Mutating a nanobody against a DUF7736 domain-containing protein

The target is a DUF7736 domain-containing protein from Bacillota, possibly a single domain of it: MTPREAIAKTESLWYEGKSPQEIVEFQLYEDRQCMPLELYQEAVVKVLGRPVFTHEYKEPEKLIAEYEAVMAADGSQSKQGHEMA

The starting nanobody, numbered sequentially along the chain rather than by an antibody scheme, is: EVQLVESGGGVVQPGGSLRLSCAASGFTFRYYKMYWYRQAAGIERELIASISRRGSTDYVDSVKGRFTISRDNSENTMYLQMNSLRAEDTGLYYCARSKDGWYGPGEILGDDDYYWGQGTLVTVSS

Backbone model:
């Protein structure tokens, strides 16, 4: 998105009321920050379960790979069928 | 090393079609937003289309409805289908990827902030 679009998106408060996972699912795949940095960082830390430093955000492919692995593990757990056997 | 190689340019009559390709290597293609730019003689490079990591597309008004950007992440290739070509579409067509994967909200990117291909020439003439 353009700088003007990112400012408009941030001002729309699209992130309010969203879970940490919902925030990461949107902002991580955008190449331009369109929400307050502190709130995005807080969501990423909650989803990944570790501290995430400023330089990591400029290399999003590693964060995306980690996020996708976390999401795949959650899906695998719910598909195991442990609860009823 | 990041490499972008355009192909598919040529000479075509007004109203004709061309399909451009951009072969990408040296990075994980599916994680990056990709861009098509063009440059006519005596004019600055113009963004014409972009495609997000997840396949969402954007176009400038001058090409909307005539050009279609797409990507094949399994082949590390982006495409530009150009229909209803006009003389003003003549120029050197570049594919691009931004050097950083992420930017601040007001950050302005110049030519030095992208990796560029060498371009493929499109000539629309009668």
């Amino acid at each position: 998105m353009t700088p003007r679009e990112a400012i408009a998106k941030t001002e729309s408060l699209w992130y309010e009321g969203k879970s940490p996972q919902e925030i990461v699912e949107f902002q991580l795949y955008e190449d331009r920050q369109c929400m307050p940095l502190e709130l995005y960082q807080e969501a990423v830390v909650k989803v990944l379960g570790r501290p995430v430093f400023t330089h990591e955000y400029k290399e999003p492919e590693k964060l995306i790979a980690e996020y996708e692995a976390v999401m795949a593990a959650d899906g695998s757990q719910s598909k195991q069928g442990h609860e009823m056997a | 090393e990041v490499q972008l190689v355009e192909s598919g340019g040529g000479v075509v009559q007004p109203g004709g079609s061309l399909r451009l390709s951009c072969a990408a290597s040296g990075f994980t293609f599916r994680y990056y937003k990709m861009y098509w730019y063009r440059q006519a003689a005596g004019i600055e490079r113009e963004l014409i289309a972009s495609i997000s990591r997840r396949g969402s597309t954007d176009y400038v008004d001058s090409v909307k409805g005539r050009f279609t950007i797409s990507r094949d992440n399994s082949e590390n290739t982006m495409y530009l289908q150009m229909n209803s070509l006009r003389a003003e579409d003549t120029g050197l067509y570049y594919c691009a990827r931004s050097k950083d994967g992420w930017y601040g909200p007001g950050e302005i990117l110049g030519d030095d902030d992208y990796y560029w291909g060498q371009g493929t020439l499109v000539t629309v003439s009668s």

All structures and effects on binding here are computed, not measured, and reflect how a structure prediction model judges the interface.

The binder's Asp100, in CDR3, forms a salt bridge with target Lys58. What happens with serine in place of Asp100? The modelled interaction stays about the same, and the starting design is kept. Serine only grazes Lys58, while binder Thr28 gains a hydrogen bond to target Glu61. The salt bridge may be worth little, or the new bond may offset its loss.

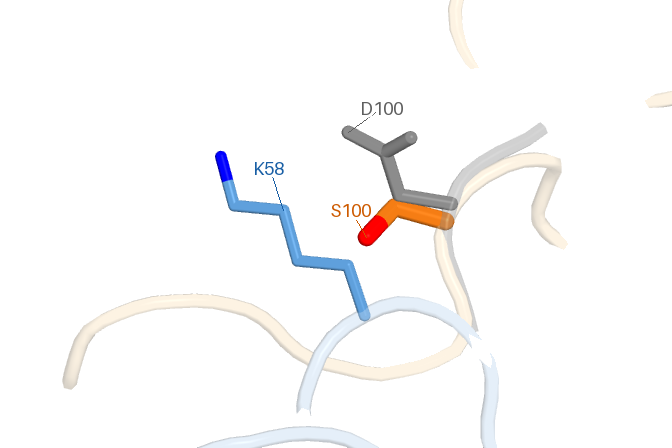
Serine in place of Asp100 near target Lys58, with the old side chain gray, the new one orange and target residues blue. Each close-up shows one of several predicted models, with close polar atoms joined by dashes; some don't hold up in repeat predictions, and the text doesn't count them.

In CDR1, Tyr31 rests against target Glu61 and Ile64. How does histidine in place of Tyr31 fare? The predicted loss is large. The model cannot place this variant with confidence, so its contacts are unknown. Perhaps the smaller, more polar ring covers this stretch of target helix poorly.

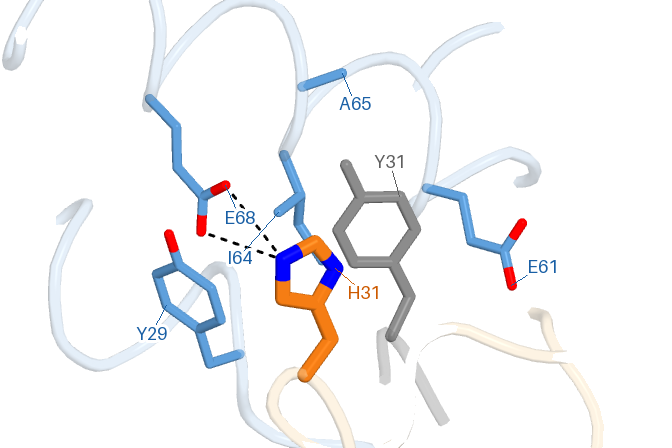
Histidine in place of Tyr31, with target Tyr29, Glu61, Ile64, Ala65 and Glu68.

What about lysine in place of Tyr31, offering a positive charge where the ring meets target Glu61 and Ile64? The modelled interaction gets much weaker than the starting design's, and tyrosine stays. Again no reliable pose emerges. Together, the two variants suggest that this patch favors a broad aromatic surface over polarity or a complementary charge.

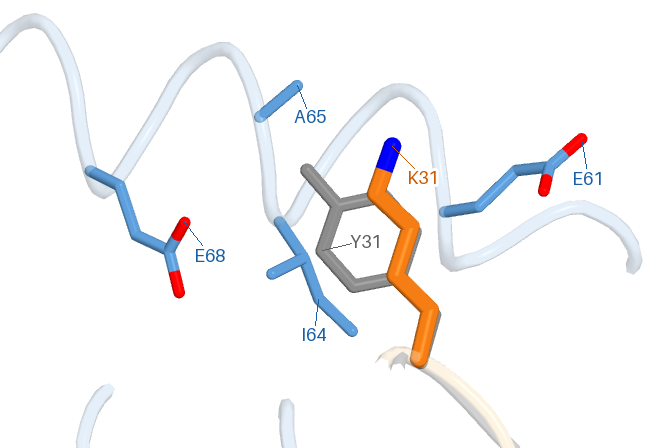
Lysine in place of Tyr31, overlaid on the earlier design's pose, with target Glu61, Ile64, Ala65 and Glu68.

Glu107 of CDR3 hydrogen-bonds through its backbone to target Arg32. What does tryptophan in place of Glu107 do? It brings a large predicted loss and is dropped. There is no trustworthy pose to inspect, though removing a negative charge near arginine or adding a bulky ring could be responsible.

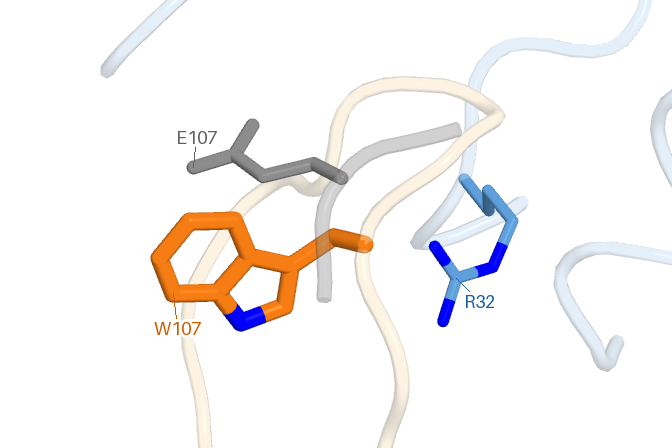
Tryptophan in place of Glu107, with target Arg32.

Lys33 in CDR1 makes only glancing contact with target Met1 and Asp31. What follows from valine in place of Lys33? The modelled interaction gets stronger, making this the best design so far. Valine sits against target Glu30 and Asp31. Binder Ser50 gains a hydrogen bond to the backbone of target Met1, and binder Arg53 adds a backbone-to-backbone hydrogen bond with target Tyr29 and contact with Asp31. A short, branched side chain probably lets the target loop settle closer than lysine does.

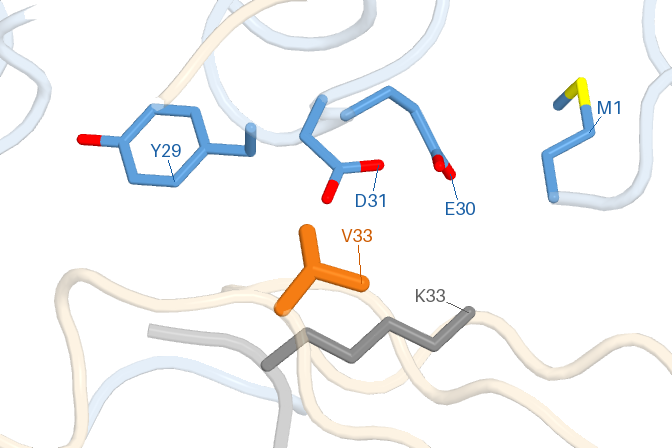
Valine in place of Lys33, with target Met1, Tyr29, Glu30 and Asp31.

With Val33 carried forward, binder Asp100 still pairs with target Lys58. What is the effect of glutamate in place of Asp100? Predicted binding is essentially unchanged, so aspartate remains. The longer acid keeps the salt bridge. Since serine also makes little difference, this position seems to be permissive.

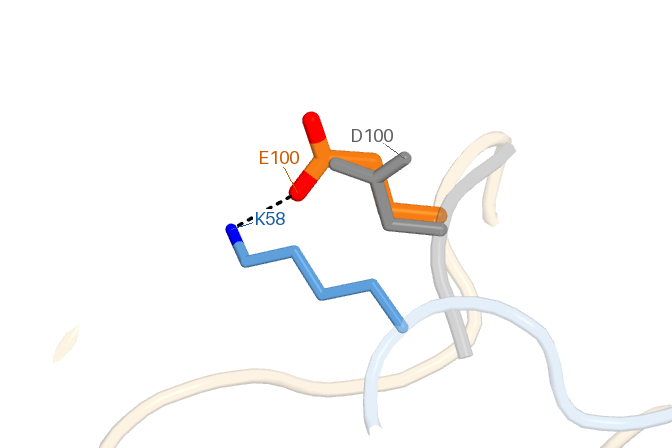
Glutamate in place of Asp100, with target Lys58.

The backbone of Gly104, in CDR3, hydrogen-bonds to target Arg32. How does the design respond to threonine in place of Gly104? The modelled interaction holds steady, and the mutation is not adopted. The same bond persists, suggesting that the loop has room for a small side chain but draws nothing from it.

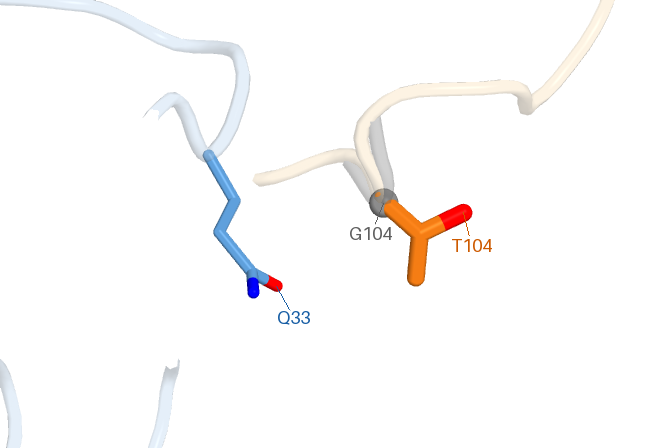
Threonine in place of Gly104, with target Gln33.

Binder Val33 now lies against target Glu30 and Asp31. What comes of proline in place of Val33? The result is a predicted loss, so valine stays. Proline reaches only Asp31. Binder Ser50 loses its hydrogen bond to target Met1, and binder Arg53 loses those to the backbone of target Leu28 and Tyr29. Proline is compact too, but its constrained backbone may shift CDR1 and the neighboring CDR2.

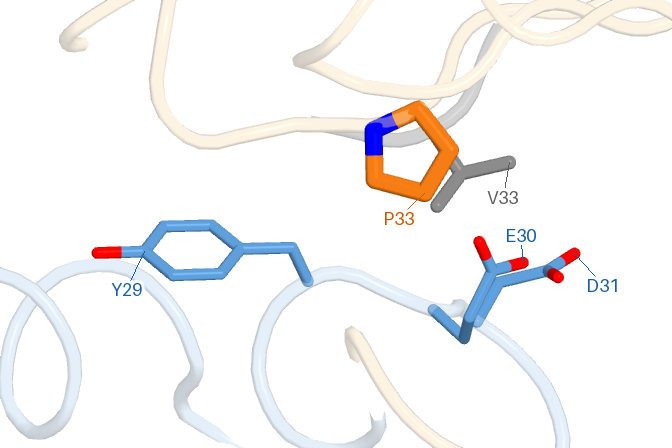
Proline in place of Val33, with target Tyr29, Glu30 and Asp31.

Trp102 in CDR3 contacts target Gln27, Gln33, Tyr40, Tyr57 and Lys58. How does leucine in place of Trp102 compare? It gives a predicted gain and joins Val33 in the best design so far. Leucine nestles against target Arg32, Gln33 and Tyr40, and binder Pro105 now reaches target Ala6. The smaller hydrophobic side chain may fit this hollow more comfortably, letting the rest of CDR3 seat itself.

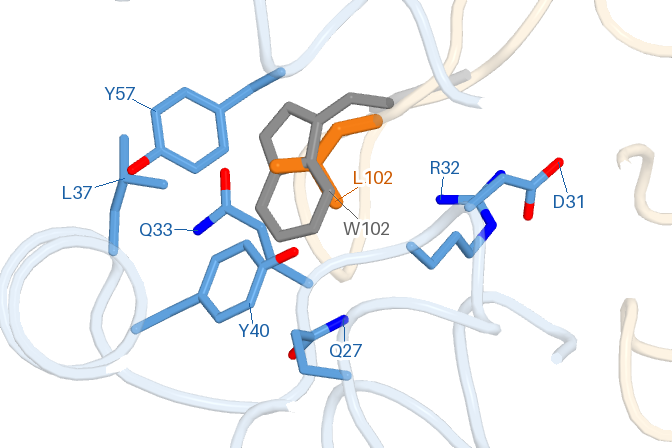
Leucine in place of Trp102, with target Gln27, Asp31, Arg32, Gln33, Leu37, Tyr40 and Tyr57.

Given that leucine's contacts with target Arg32, Gln33 and Tyr40, what happens with glycine in place of Leu102? The modelled interaction gets far weaker, and leucine is retained. Glycine makes a backbone-to-backbone hydrogen bond with target Asp31. Binder Arg53 gains a salt bridge to target Glu25, while binder Ser98 and Tyr103 pick up contacts with target Asp31 and Arg32, respectively. However, binder Val33 leaves Asp31, and Arg53 loses its bonds to the backbone of target Leu28 and Tyr29. Position 102 apparently needs hydrophobic filling, with leucine the best size of those tried.

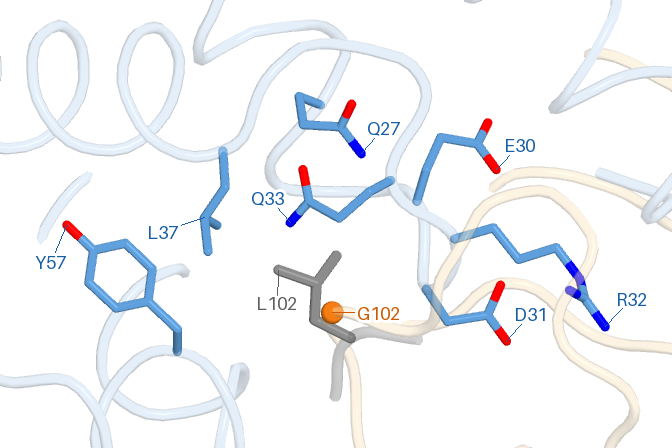
Glycine in place of Leu102, with target Gln27, Glu30, Asp31, Arg32, Gln33, Leu37 and Tyr57.

Ser52 in CDR2 just brushes target Tyr29 and Glu30. What does tyrosine in place of Ser52 bring? A large predicted loss keeps it out of the design. Tyrosine lies against target Met1 and hydrogen-bonds to its backbone, and binder Arg54 adds contact with target Glu25. Yet binder Val33, Leu47 and Ser50 lose their respective contacts with target Glu30, Thr2 and Met1. The ring likely wedges apart surfaces that already fit.

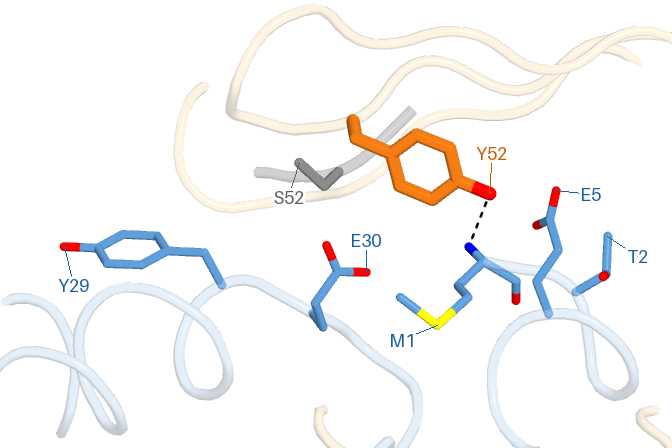
Tyrosine in place of Ser52, with target Met1, Thr2, Glu5, Tyr29 and Glu30.

Pro105 in CDR3 touches target Ala6 and Gln33, and its backbone hydrogen-bonds to target Arg32. Does leucine in place of Pro105 change anything? The modelled interaction is about as strong as before, and proline stays. Leucine keeps Ala6 and Gln33 and extends to target Ile7 and Thr10, but the hydrogen bond disappears. The added packing and the lost bond may cancel.

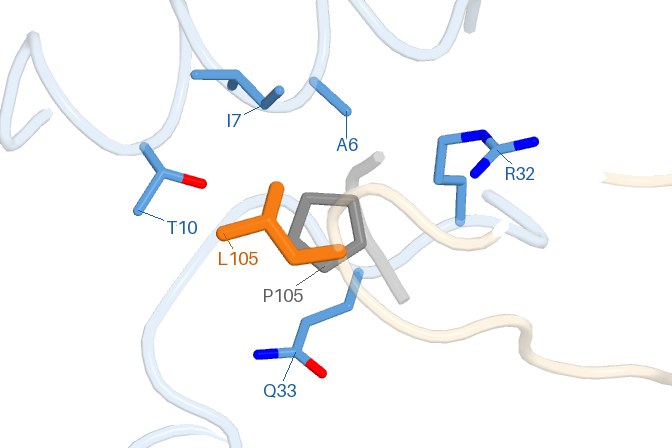
Leucine in place of Pro105, with target Ala6, Ile7, Thr10, Arg32 and Gln33.

Tyr35 of CDR1 leans on target Asp31 and hydrogen-bonds to it. How does lysine in place of Tyr35 perform? The modelled interaction gets weaker, so the mutation is left behind. Lysine forms a salt bridge with Asp31 but also comes close to the positive target Arg32. That repulsion, along with the lost ring contact, probably outweighs the new charge pair.

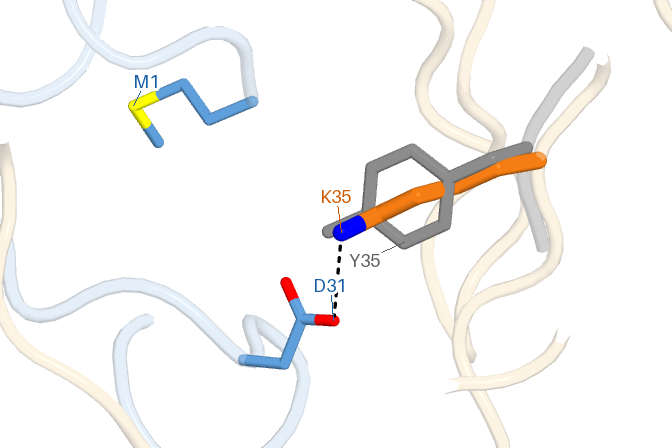
Lysine in place of Tyr35, with target Met1 and Asp31.

Binder Glu107 still offers its backbone to target Arg32. What results from tyrosine in place of Glu107? There is a predicted loss, and glutamate stays. The backbone hydrogen bond survives and binder Ile108 gains contact with target Pro3, so the contacts do not explain the outcome. As with tryptophan, lost negative charge or added aromatic bulk is a possible cause.

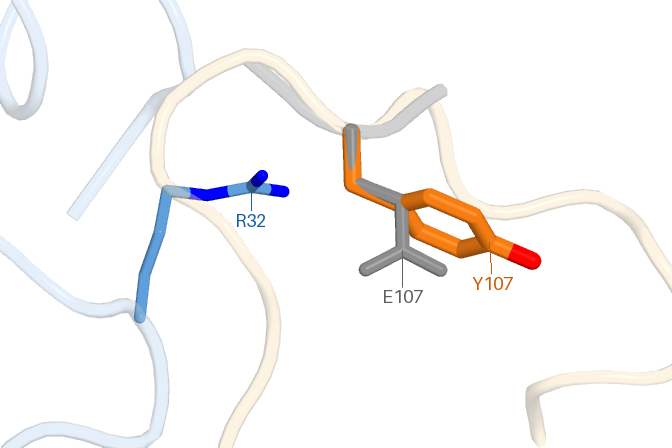
Tyrosine in place of Glu107, with target Arg32.

Gly101 in CDR3 skims target Glu30, Asp31, Tyr57, Lys58 and Pro60. Where does leucine in place of Gly101 lead? The modelled interaction gets much weaker, and glycine is kept. Leucine presses on Lys58, and binder Asp100, Leu102 and Pro105 gain contacts with target Pro60, Asp31 and Ile7, respectively, while binder Tyr32 parts from Pro60. The loop may need glycine's small size or flexibility, with the extra contacts reflecting a less favorable fit.

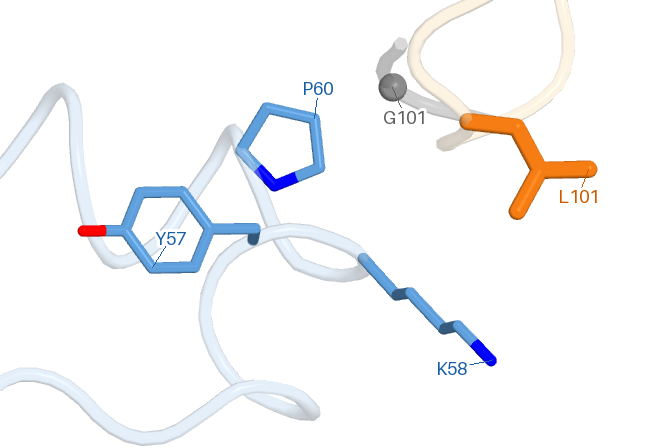
Leucine in place of Gly101, with target Tyr57, Lys58 and Pro60.

Tyr103 in CDR3 hydrogen-bonds backbone to backbone with target Asp31 and Gln33 and also rests on Asp31. What is the outcome with threonine in place of Tyr103? It is a predicted loss, leaving the best design so far unchanged. The backbone bonds remain, but the packing against Asp31 goes, which suggests that the ring makes its own contribution.

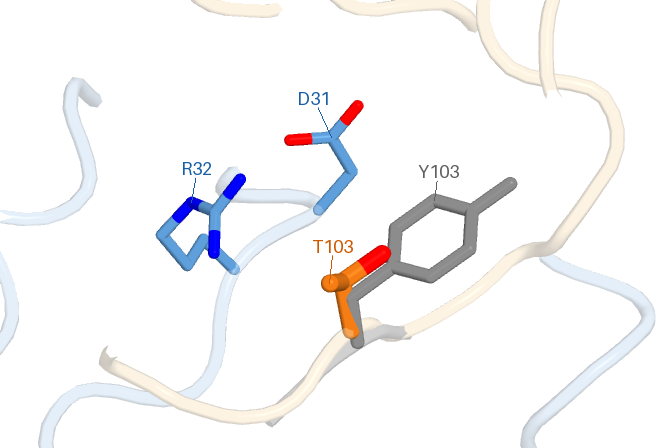
Threonine in place of Tyr103, with target Asp31 and Arg32.

Arg30 in CDR1 forms a salt bridge with target Glu68. How does histidine in place of Arg30 turn out? Predicted binding hardly moves, and arginine is kept. Histidine finds no stable partner, and binder Leu102 loses contact with target Arg32. The salt bridge seems dispensable, perhaps because water competes for both charges.

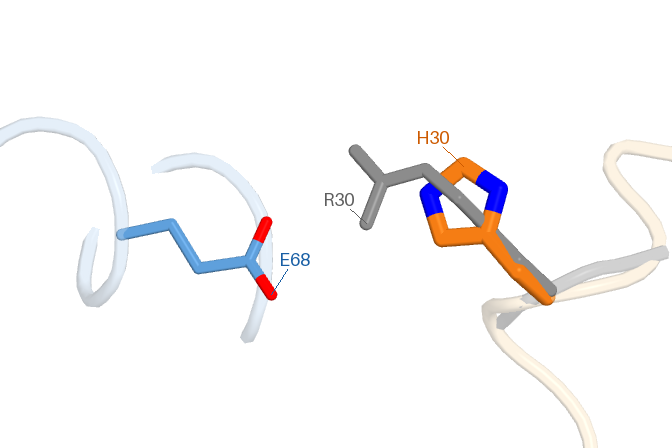
Histidine in place of Arg30, with target Glu68.

Arg54 in CDR2 forms a salt bridge with target Glu25, and it lies along target Tyr29 and hydrogen-bonds to it. What happens with leucine in place of Arg54? The modelled interaction gets weaker, so arginine stays. Leucine holds no lasting contact with the target, probably because it lacks arginine's reach, charge and hydrogen-bond donors.

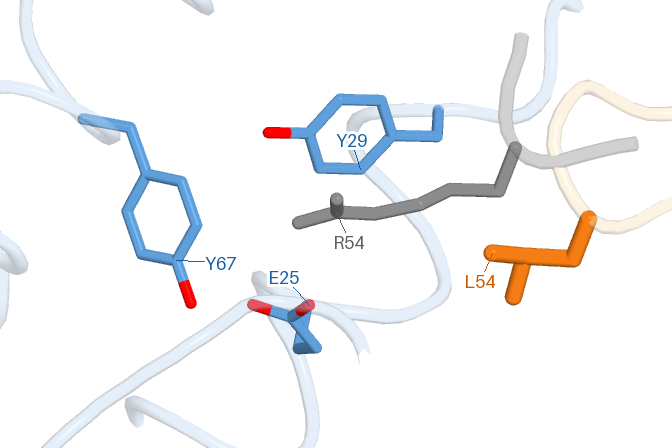
Leucine in place of Arg54, with target Glu25, Tyr29 and Tyr67.

The best design overall carries valine in place of Lys33 and leucine in place of Trp102. It shows a large predicted gain over the start, with an interface modelled at moderate confidence. Its sequence is: EVQLVESGGGVVQPGGSLRLSCAASGFTFRYYVMYWYRQAAGIERELIASISRRGSTDYVDSVKGRFTISRDNSENTMYLQMNSLRAEDTGLYYCARSKDGLYGPGEILGDDDYYWGQGTLVTVSS

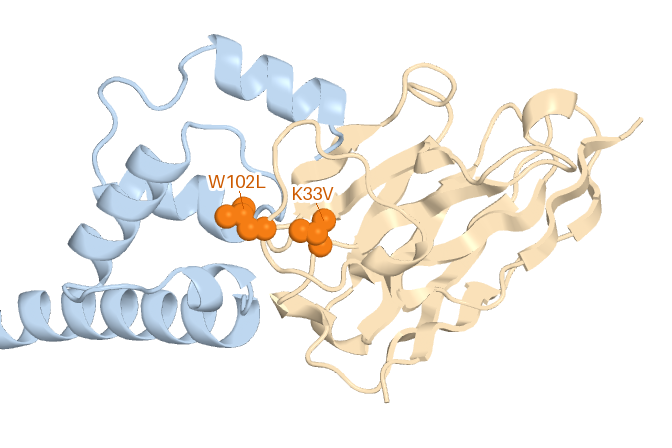
The whole final complex, with the target pale blue, the binder pale orange and the mutated side chains Val33 and Leu102 as orange spheres.

The predictions favor a binder that fits closely around the target loop from Glu30 to Gln33. On the binder, that means a compact valine at 33 and a medium-sized hydrophobic leucine at 102, with Tyr35 and Tyr103 against target Asp31 and the CDR3 backbone hydrogen-bonded along the loop. Beside this core, they favor binder Tyr31 over target Glu61 and Ile64, binder Arg54 by target Glu25 and Tyr29, and binder Glu107 near target Arg32. Binder Arg53 bonds to the target backbone from Leu28 to Glu30, though no variant tests it. Binder positions 30, 100, 104 and 105 tolerate the mutations tried without a predicted gain.

The predictions argue against bulk at binder Ser52 or Gly101, aromatic rings at 107, proline at 33, glycine at 102, leucine at 54, and trading the tyrosines at 31, 35 or 103 for the smaller or charged residues tried. Against this target, a side chain that preserves its neighbors' fit is expected to do more than one that simply adds contacts or a salt bridge.